The target was a DUF2188 domain-containing protein from the Terrabacteria group, possibly just one domain of it: MGMLRVMSRRGDDRVTWDGQKAQAGDAEATAAVREAERIFAQERAKGATAFRVETGKPLQRIDQFDATAEQIVMVPRVVGG

The starting binder was a 125-residue nanobody: QVQLQESGGGLVQPGGSLRLSCAASGFPFITILDSWVRQAPGEGREWVSYISADGRIIYYADSVKGRFTIARDNVKNTLYLLMDSLKSDDTAVYYCARLQKDPGSTSLADLKLVWGQGTQVTVSS

Here is the predicted structure of the unmutated complex.
């Protein structure tokens, strides 16, 4: 349901979660949200910028992980190569 | 099959200028975010600049701010990078990278990042 995409030299790296199951307390879904949040924080610490993406709307820059987002795209400053 | 192709690279002396262009071939796609990314030998890929399709979001890396200008021609769907006051540290292969989706699709699952082939910029006296 939700997806975090981090741009990379091969396309993007993706992490997904089920936000409804996580909100209902499902253990696997909660763990998936925590992993996505960890990756988000890790990339932000490296200087990445994050955008919330919605069809038909302008990109919205976001500073905090949002588990209700359908997609989050992160643009890094540097990727290894 | 869609391919991005950069052009405008070359050999230039320090203080010189170049304009890079990025054009797509193949099926038209809807652009979400266009980027210029560079890679010097032995280094990682650095996001130099990006611009959203509507032009409301523009970013420059600190190393190029004030010297480089990113722009789009929305009619031609072509991306440009105007590089002024070039330095030896700007020597790299420059890639365009485009976040795009299929026209008519309502699904964000079809978003994808497409890379160009690269163009060499060399700044040397």
């Amino acid at each position: 349901m939700g997806m975090l995409r981090v741009m990379s030299r091969r396309g993007d790296d993706r992490v997904t979660w089920d936000g409804q199951k996580a909100q209902a307390g499902d253990a696997e879904a909660t763990a998936a949200v925590r992993e996505a949040e960890r990756i988000f924080a890790q990339e932000r610490a490296k200087g990445a910028t994050a955008f919330r993406v919605e069809t038909g709307k302008p990109l919205q820059r976001i500073d905090q992980f949002d588990a209700t987002a359908e997609q989050i795209v992160m643009v890094p400053r540097v990727v290894g190569g | 099959q869609v391919q991005l192709q950069e052009s405008g690279g070359g050999l230039v002396q320090p203080g010189g200028s170049l304009r890079l262009s990025c054009a797509a071939s193949g099926f038209p796609f809807i652009t979400i975010l266009d980027s210029w990314v560079r890679q010097a030998p032995g280094e990682g890929r650095e996001w130099v600049s990006y611009i959203s399709a509507d032009g409301r979001i523009i970013y420059y890396a600190d190393s190029v701010k004030g010297r480089f200008t990113i722009a789009r021609d929305n009619v031609k769907n072509t991306l440009y990078l105007l590089m002024d006051s070039l330095k030896s540290d700007d020597t790299a292969v420059y890639y365009c990278a485009r976040l795009q989706k299929d026209p008519g699709s309502t699904s964000l699952a079809d978003l994808k990042l497409v890379w160009g082939q690269g163009t060499q910029v060399t700044v040397s006296s």

The site combined a largely hydrophobic strand surface (target M7, F51, V53, V73 and V75) with neighboring loops. The nanobody's CDR1 and CDR2 covered the area around target F51 and L59, CDR3 reached R5, M7 and Q71, and framework residues R45 and W47 made main-chain hydrogen bonds with target V79 and R77. Numbering is sequential along each chain, with no antibody scheme. All structures and binding effects here were computed, not measured.

## Round 1: positions 54, 111 and 112

The variant with D to Y at position 54, L to V at 111 and K to R at 112 behaved in the prediction as a severely compromised binder. In the parent sequence, meaning the best design so far, the backbone of CDR3's L111 hydrogen-bonded to target R5, while D54 and K112 only grazed target P58 and R5. The variant had no reliable pose, so its contacts could not explain the loss.

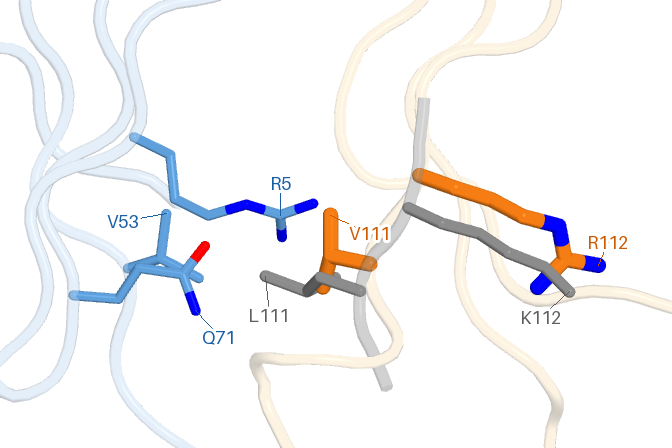
L to V at 111 and K to R at 112, with old side chains gray, new ones orange, and target R5, V53 and Q71 blue. Each close-up shows one of several predicted models, with close polar atoms joined by dashes; some don't hold up in repeat predictions, and the text doesn't count them.

## Round 2: positions 33, 59 and 111

Computed for L to V at position 33, Y to L at 59 and L to Q at 111: much weaker binding. CDR1's L33 had rested on target L59, and binder Y59 had brushed target R77. A shorter valine may have missed that leucine, but the new placement was uncertain.

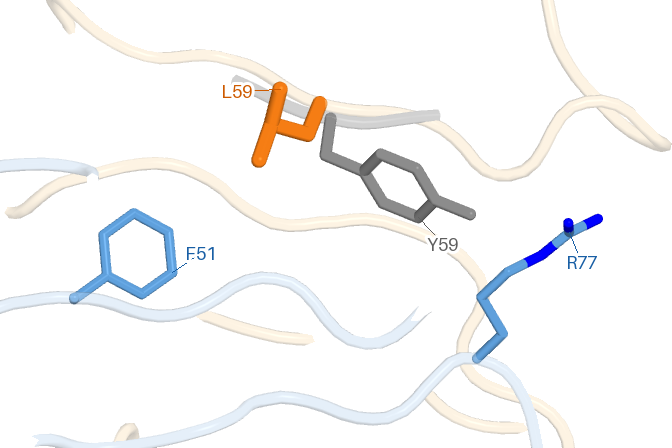
Y to L at binder position 59, overlaid on the parent pose near target F51 and R77.

## Round 3: positions 57, 111 and 113

I to L at position 57, L to W at 111 and L to Q at 113: a far worse predicted binder. CDR2's I57 had sat against target F51 and L59, and CDR3's L113 against M7 and G11. Polar glutamine plausibly suited the methionine poorly, although no dependable complex emerged to show it.

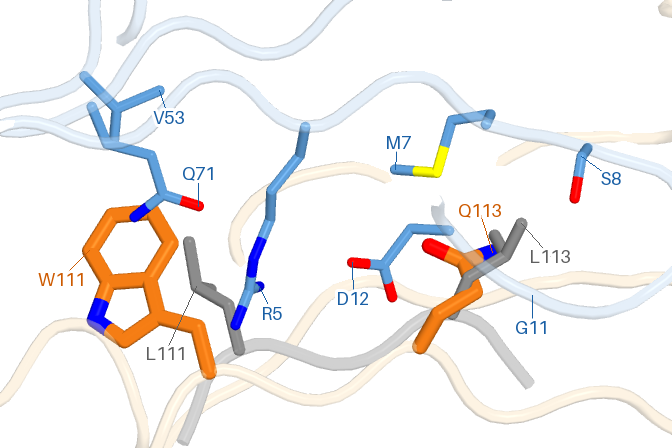
L to W at 111 and L to Q at 113, with target R5, M7, G11 and Q71.

## Round 4: positions 33, 50 and 108

With L to W at position 33, Y to I at 50 and L to G at 108, the nanobody was modelled as badly compromised. CDR2's Y50 had hydrogen-bonded to target T49 and covered F51 and V75, while CDR3's L108 nestled among V53, E54, E70 and Q71. The pose was unresolved, but removing both a ring and a whole leucine side chain probably cost packing.

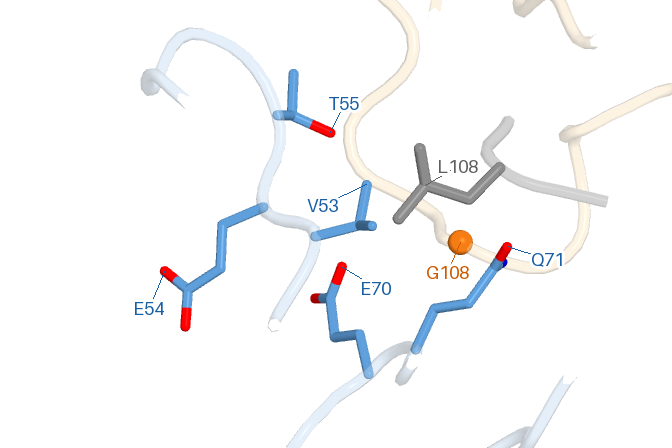
L to G at 108, among target V53, E54, E70 and Q71.

## Round 5: positions 59, 106 and 111

Computed for Y to D at position 59, T to S at 106 and L to W at 111: far weaker binding. Binder Y59 and T106 had only skimmed target R77 and T55. That made the bulky replacement for L111 a suspect, though without a trustworthy pose the new negative charge could not be cleared either.

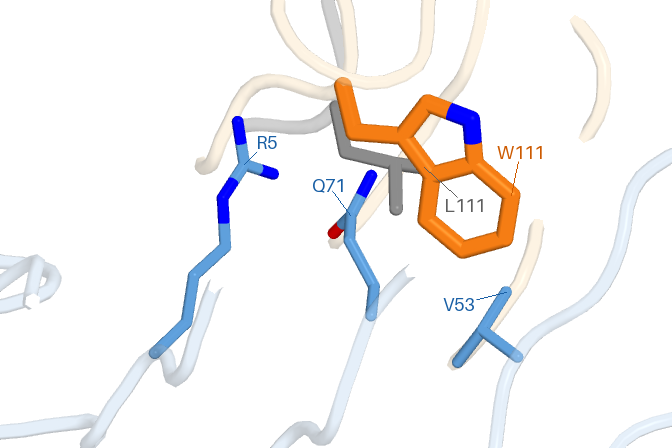
L to W at 111, beside target R5, V53 and Q71.

## Round 6: positions 33, 108 and 113

L to K at position 33, L to W at 108 and L to Y at 113: a much worse binder by prediction. These leucines had all lain against the target, and the variant could not be placed with confidence. A charge beside target L59, or crowding near V53 and M7, might have been responsible.

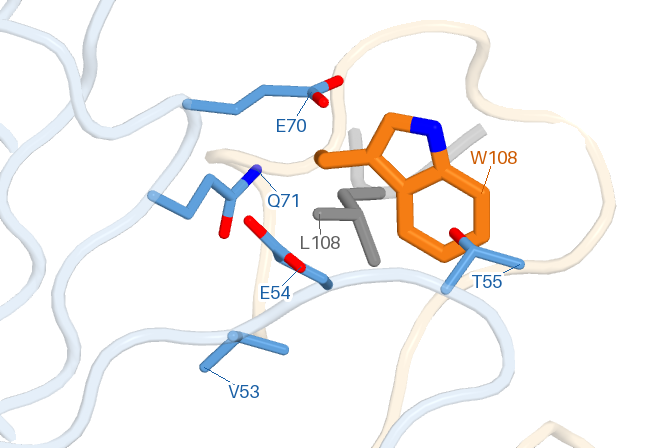
L to W at 108, superposed on the parent pose with target V53, E54, E70 and Q71.

## Round 7: positions 99, 111 and 113

The variant carrying L to K at position 99, L to D at 111 and L to V at 113 was predicted to be heavily impaired. CDR3's L99 had contacted target M7 and V73, sharing the methionine with L113. No clear binding mode remained. Burying lysine there would mean stripping water from a charge, one possible cause.

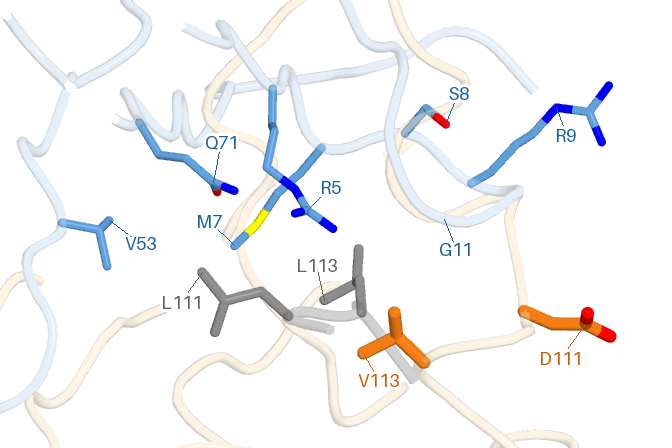
L to V at 113 and L to D at 111, laid over the parent pose near target R5, M7 and G11.

## Round 8: positions 52, 57 and 111

For S to I at position 52, I to V at 57 and L to E at 111, computed binding fell sharply. CDR2's S52 had lightly touched target L59, which I57 also contacted. Trimming I57 or disturbing the loop near target R5 may have outweighed any benefit of a greasier residue at 52, but the new geometry was unreliable.

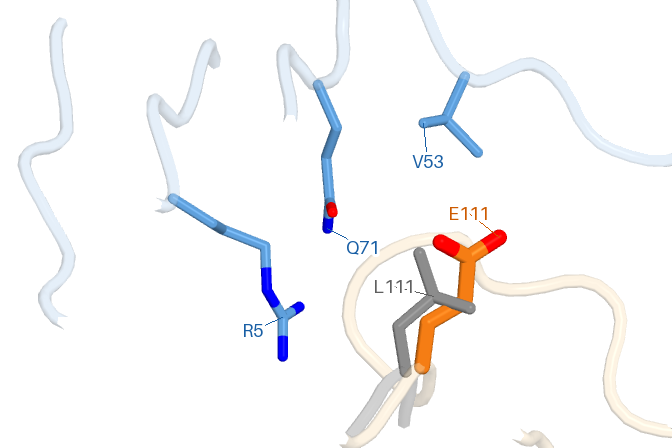
L to E at 111, overlaid on the parent pose beside target R5, V53 and Q71.

## Round 9: positions 33, 54 and 57

L to W at position 33, D to F at 54 and I to W at 57: a far worse binder in the model. The original residues had faced target F51, P58 and L59. So much aromatic bulk may have overfilled that patch, though there was no credible pose to check.

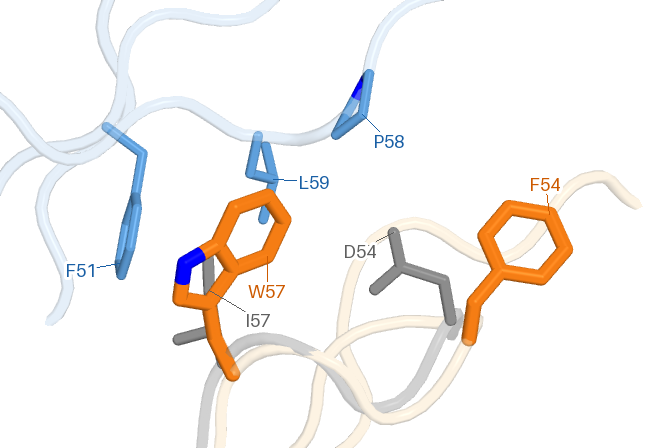
I to W at 57 and D to F at 54, set on the parent pose with target F51, P58 and L59.

## Round 10: positions 99, 108 and 111

Swapping L to F at position 99, L to T at 108 and L to S at 111 gave a severely compromised predicted binder. Its placement was uncertain. Threonine offered less nonpolar surface for target V53, and phenylalanine may have fitted M7 and V73 less well than leucine.

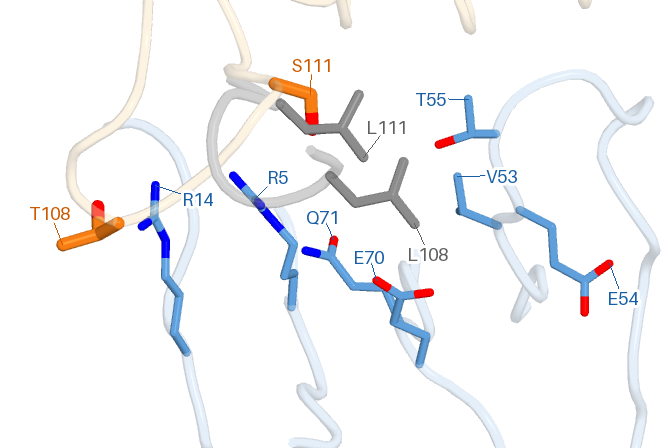
L to T at 108 and L to S at 111, superposed on the parent pose near target R5, V53 and Q71.

## Round 11: positions 50, 56 and 113

Computed for Y to L at position 50, R to K at 56 and L to F at 113: essentially unaltered binding. L50 kept the packing against target F51 and V75 without the T49 hydrogen bond, F113 still covered M7 and G11, and K56 dropped a marginal contact with P58.

Elsewhere, binder L33 reached target F51 and the A109 backbone bonded to R5, while L99 lost M7. Positions 50 and 113 apparently tolerated these sizeable hydrophobic alternatives, but the starting design remained the parent sequence.

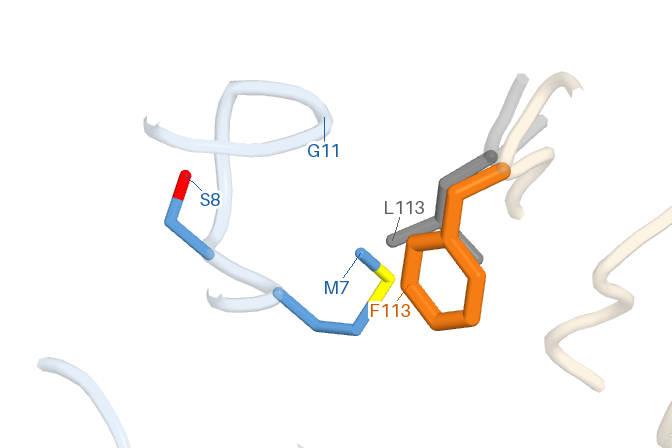
L to F at 113, with target M7, S8 and G11.

## Round 12: positions 111, 112 and 113

L to V at position 111, K to T at 112 and L to S at 113: a much worse predicted binder. This stretch had met target R5, M7 and G11, and no convincing pose survived. Serine probably covered M7 poorly, and consecutive beta-branched residues may have altered the backbone facing R5.

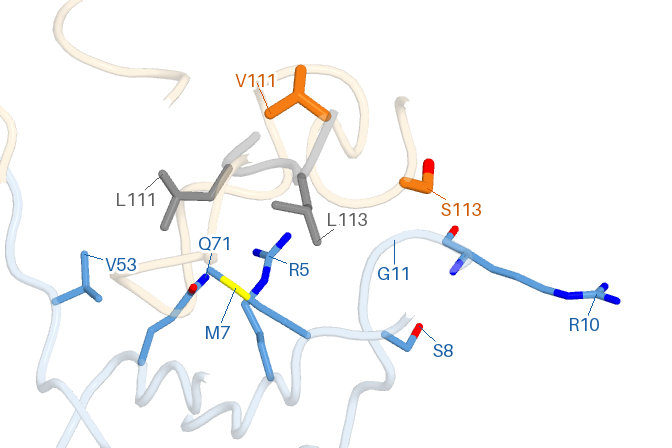
L to S at 113 and L to V at 111, laid over the parent pose near target R5, M7 and G11.

## Round 13: positions 100, 107 and 112

The variant with Q to M at position 100, S to N at 107 and K to I at 112 behaved computationally as a compromised binder, a plain loss rather than a large one. Of these CDR3 residues, only K112 had even grazed the target, at R5. With the new pose uncertain, contacts did not explain the result.

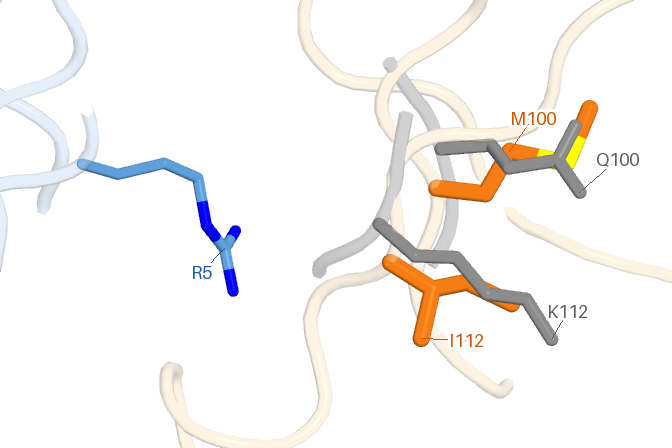
K to I at 112 and Q to M at 100, with target R5.

## Round 14: positions 102, 103 and 109

Computed for D to P at position 102, P to A at 103 and A to S at 109: tighter binding. Positions 102 and 103 made no lasting target contact before or after. S109 kept alanine's light touch on target R5 and Q71 and also brushed R14. Moving the proline may have favored a useful CDR3 shape, since proline restricts the backbone, but no swap was isolated. All three were carried into the new parent sequence.

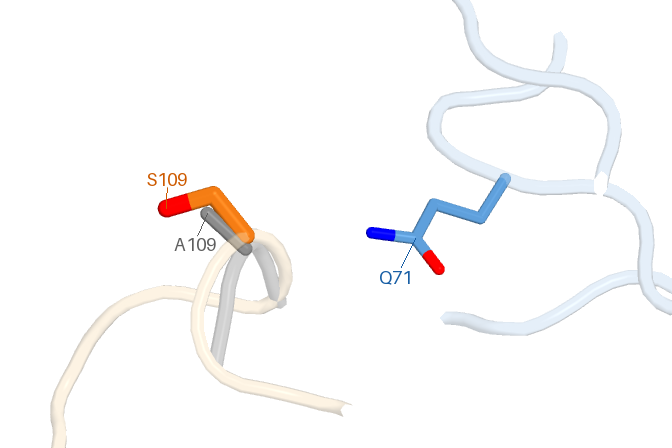
A to S at 109, beside target Q71.

## Round 15: positions 54 and 108

D to W at position 54 and L to N at 108: a far worse predicted binder than the new parent sequence. W54 gained real packing against target P58. N108 kept V53 and the backbone hydrogen bond to Q71, but no longer packed against E54, E70 or Q71. Leucine's fit there probably mattered, since even polar target residues offer methylene groups to a nonpolar neighbor, though W54 may have shared the blame.

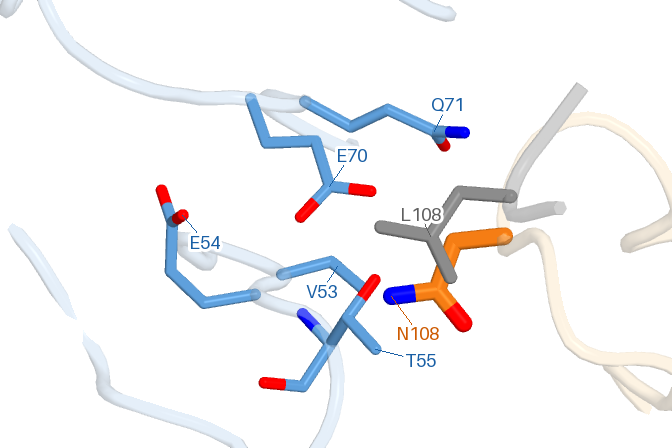
L to N at 108, among target V53, E54, E70 and Q71.

## Round 16: positions 50 and 59

With Y to V at position 50 and Y to K at 59, the variant was modelled as a severely compromised binder. V50 held target V75 but lost F51 and T49, and K59 lost the faint R77 contact. The framework's main-chain bonds to target V79 and R77 also disappeared, as did a like-charge approach between binder R45 and target R9. Valine seemed too short to span F51 and V75 as tyrosine and leucine had.

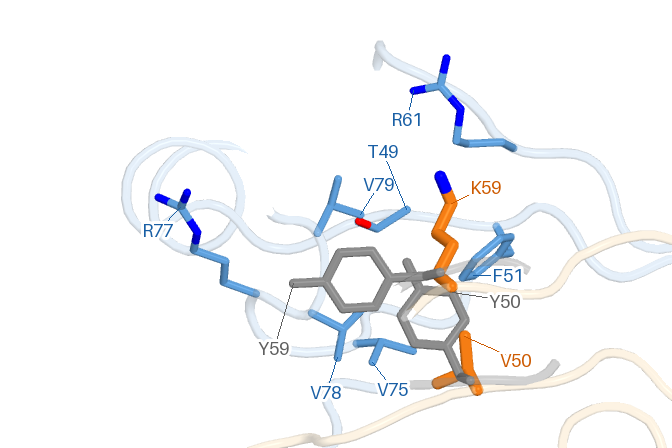
Y to V at 50 and Y to K at 59, with target T49, F51, V75 and R77.

## Round 17: positions 32, 50 and 57

Computed for I to L at position 32, Y to R at 50 and I to Y at 57: weaker binding. The nanobody shifted, although L32 still met target L59. R50 left T49 and F51, lying against V75 and V78 and bonding to the P76 backbone. Y57 kept F51 but traded L59 for packing and a hydrogen bond at R61.

Binder L33 gained target V75, and Y59 gained V78 and G81. However, framework R45, E46 and W47 lost their contacts with target V79, V78 and M7, respectively, which may have outweighed those gains.

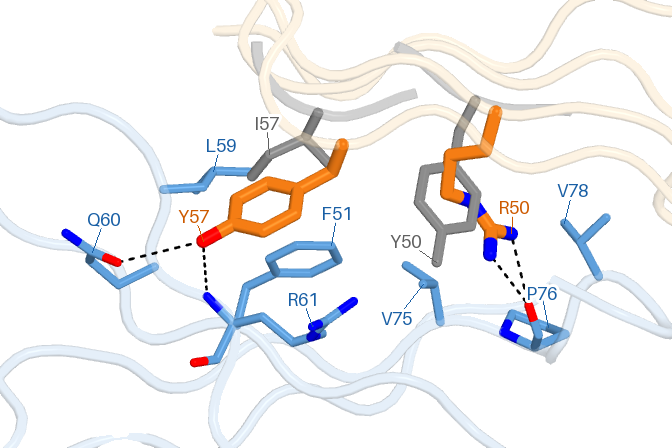
Y to R at 50 and I to Y at 57, with target F51, R61, V75, P76 and V78.

## Round 18: positions 100 and 104

Q to M at position 100 and G to S at 104: a better predicted binder, and both swaps were kept. Neither position touched the target consistently before or after, and binder R45's packing with target R9 and Y50's hydrogen bond to T49 were lost, so contacts did not explain the gain. Replacing glycine may have stiffened CDR3. M100 had also appeared in the round 13 loss, leaving its own contribution unknown.

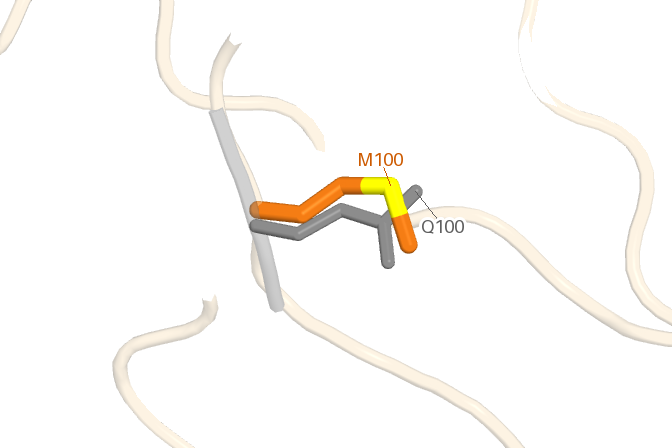
Q to M at 100, with no target residue near enough to draw.

## What the predictions favored

The round 18 design was the best overall, predicted to bind far better than the start, with moderate confidence in its interface. It carried M100, P102, A103, S104 and S109, all in CDR3.

Final sequence: QVQLQESGGGLVQPGGSLRLSCAASGFPFITILDSWVRQAPGEGREWVSYISADGRIIYYADSVKGRFTIARDNVKNTLYLLMDSLKSDDTAVYYCARLMKPASSTSLSDLKLVWGQGTQVTVSS

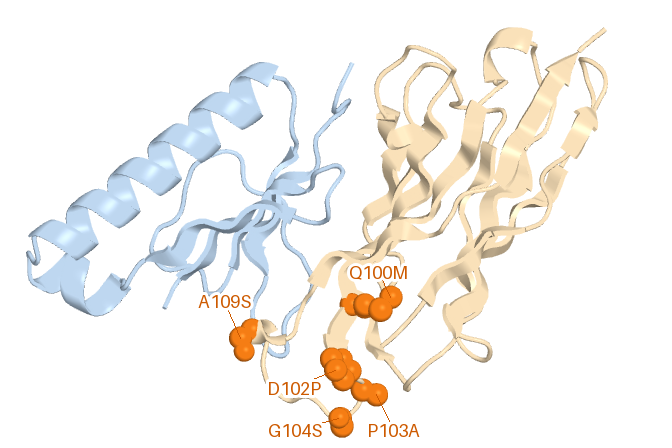
The final complex, with the target pale blue, the binder pale orange and the changed side chains as orange spheres.

The predictions favored a well-fitted hydrophobic face. That meant aliphatic residues at binder positions 32, 33 and 57 around target L59 and F51, and a side chain at 50 long enough to span F51 and V75, with the T49 hydrogen bond apparently optional. In CDR3, they favored leucine at 99 against target M7 and V73, leucine at 108 against V53 and its polar neighbors, and leucine or possibly phenylalanine at 113 over M7 and G11.

The best design also retained framework R45, E46 and W47 along target V75 to V79, W115 against target R9, and the L111 backbone bond to target R5. Every variant replacing L111 was predicted to be far worse, although it was never swapped alone.

The swaps to avoid, judging from combined changes, were those putting small, polar or charged residues at the packing positions, or tryptophan at 33, 57, 108 or 111. The predicted gains came from CDR3 positions with little or no target contact, with the hydrophobic face left intact.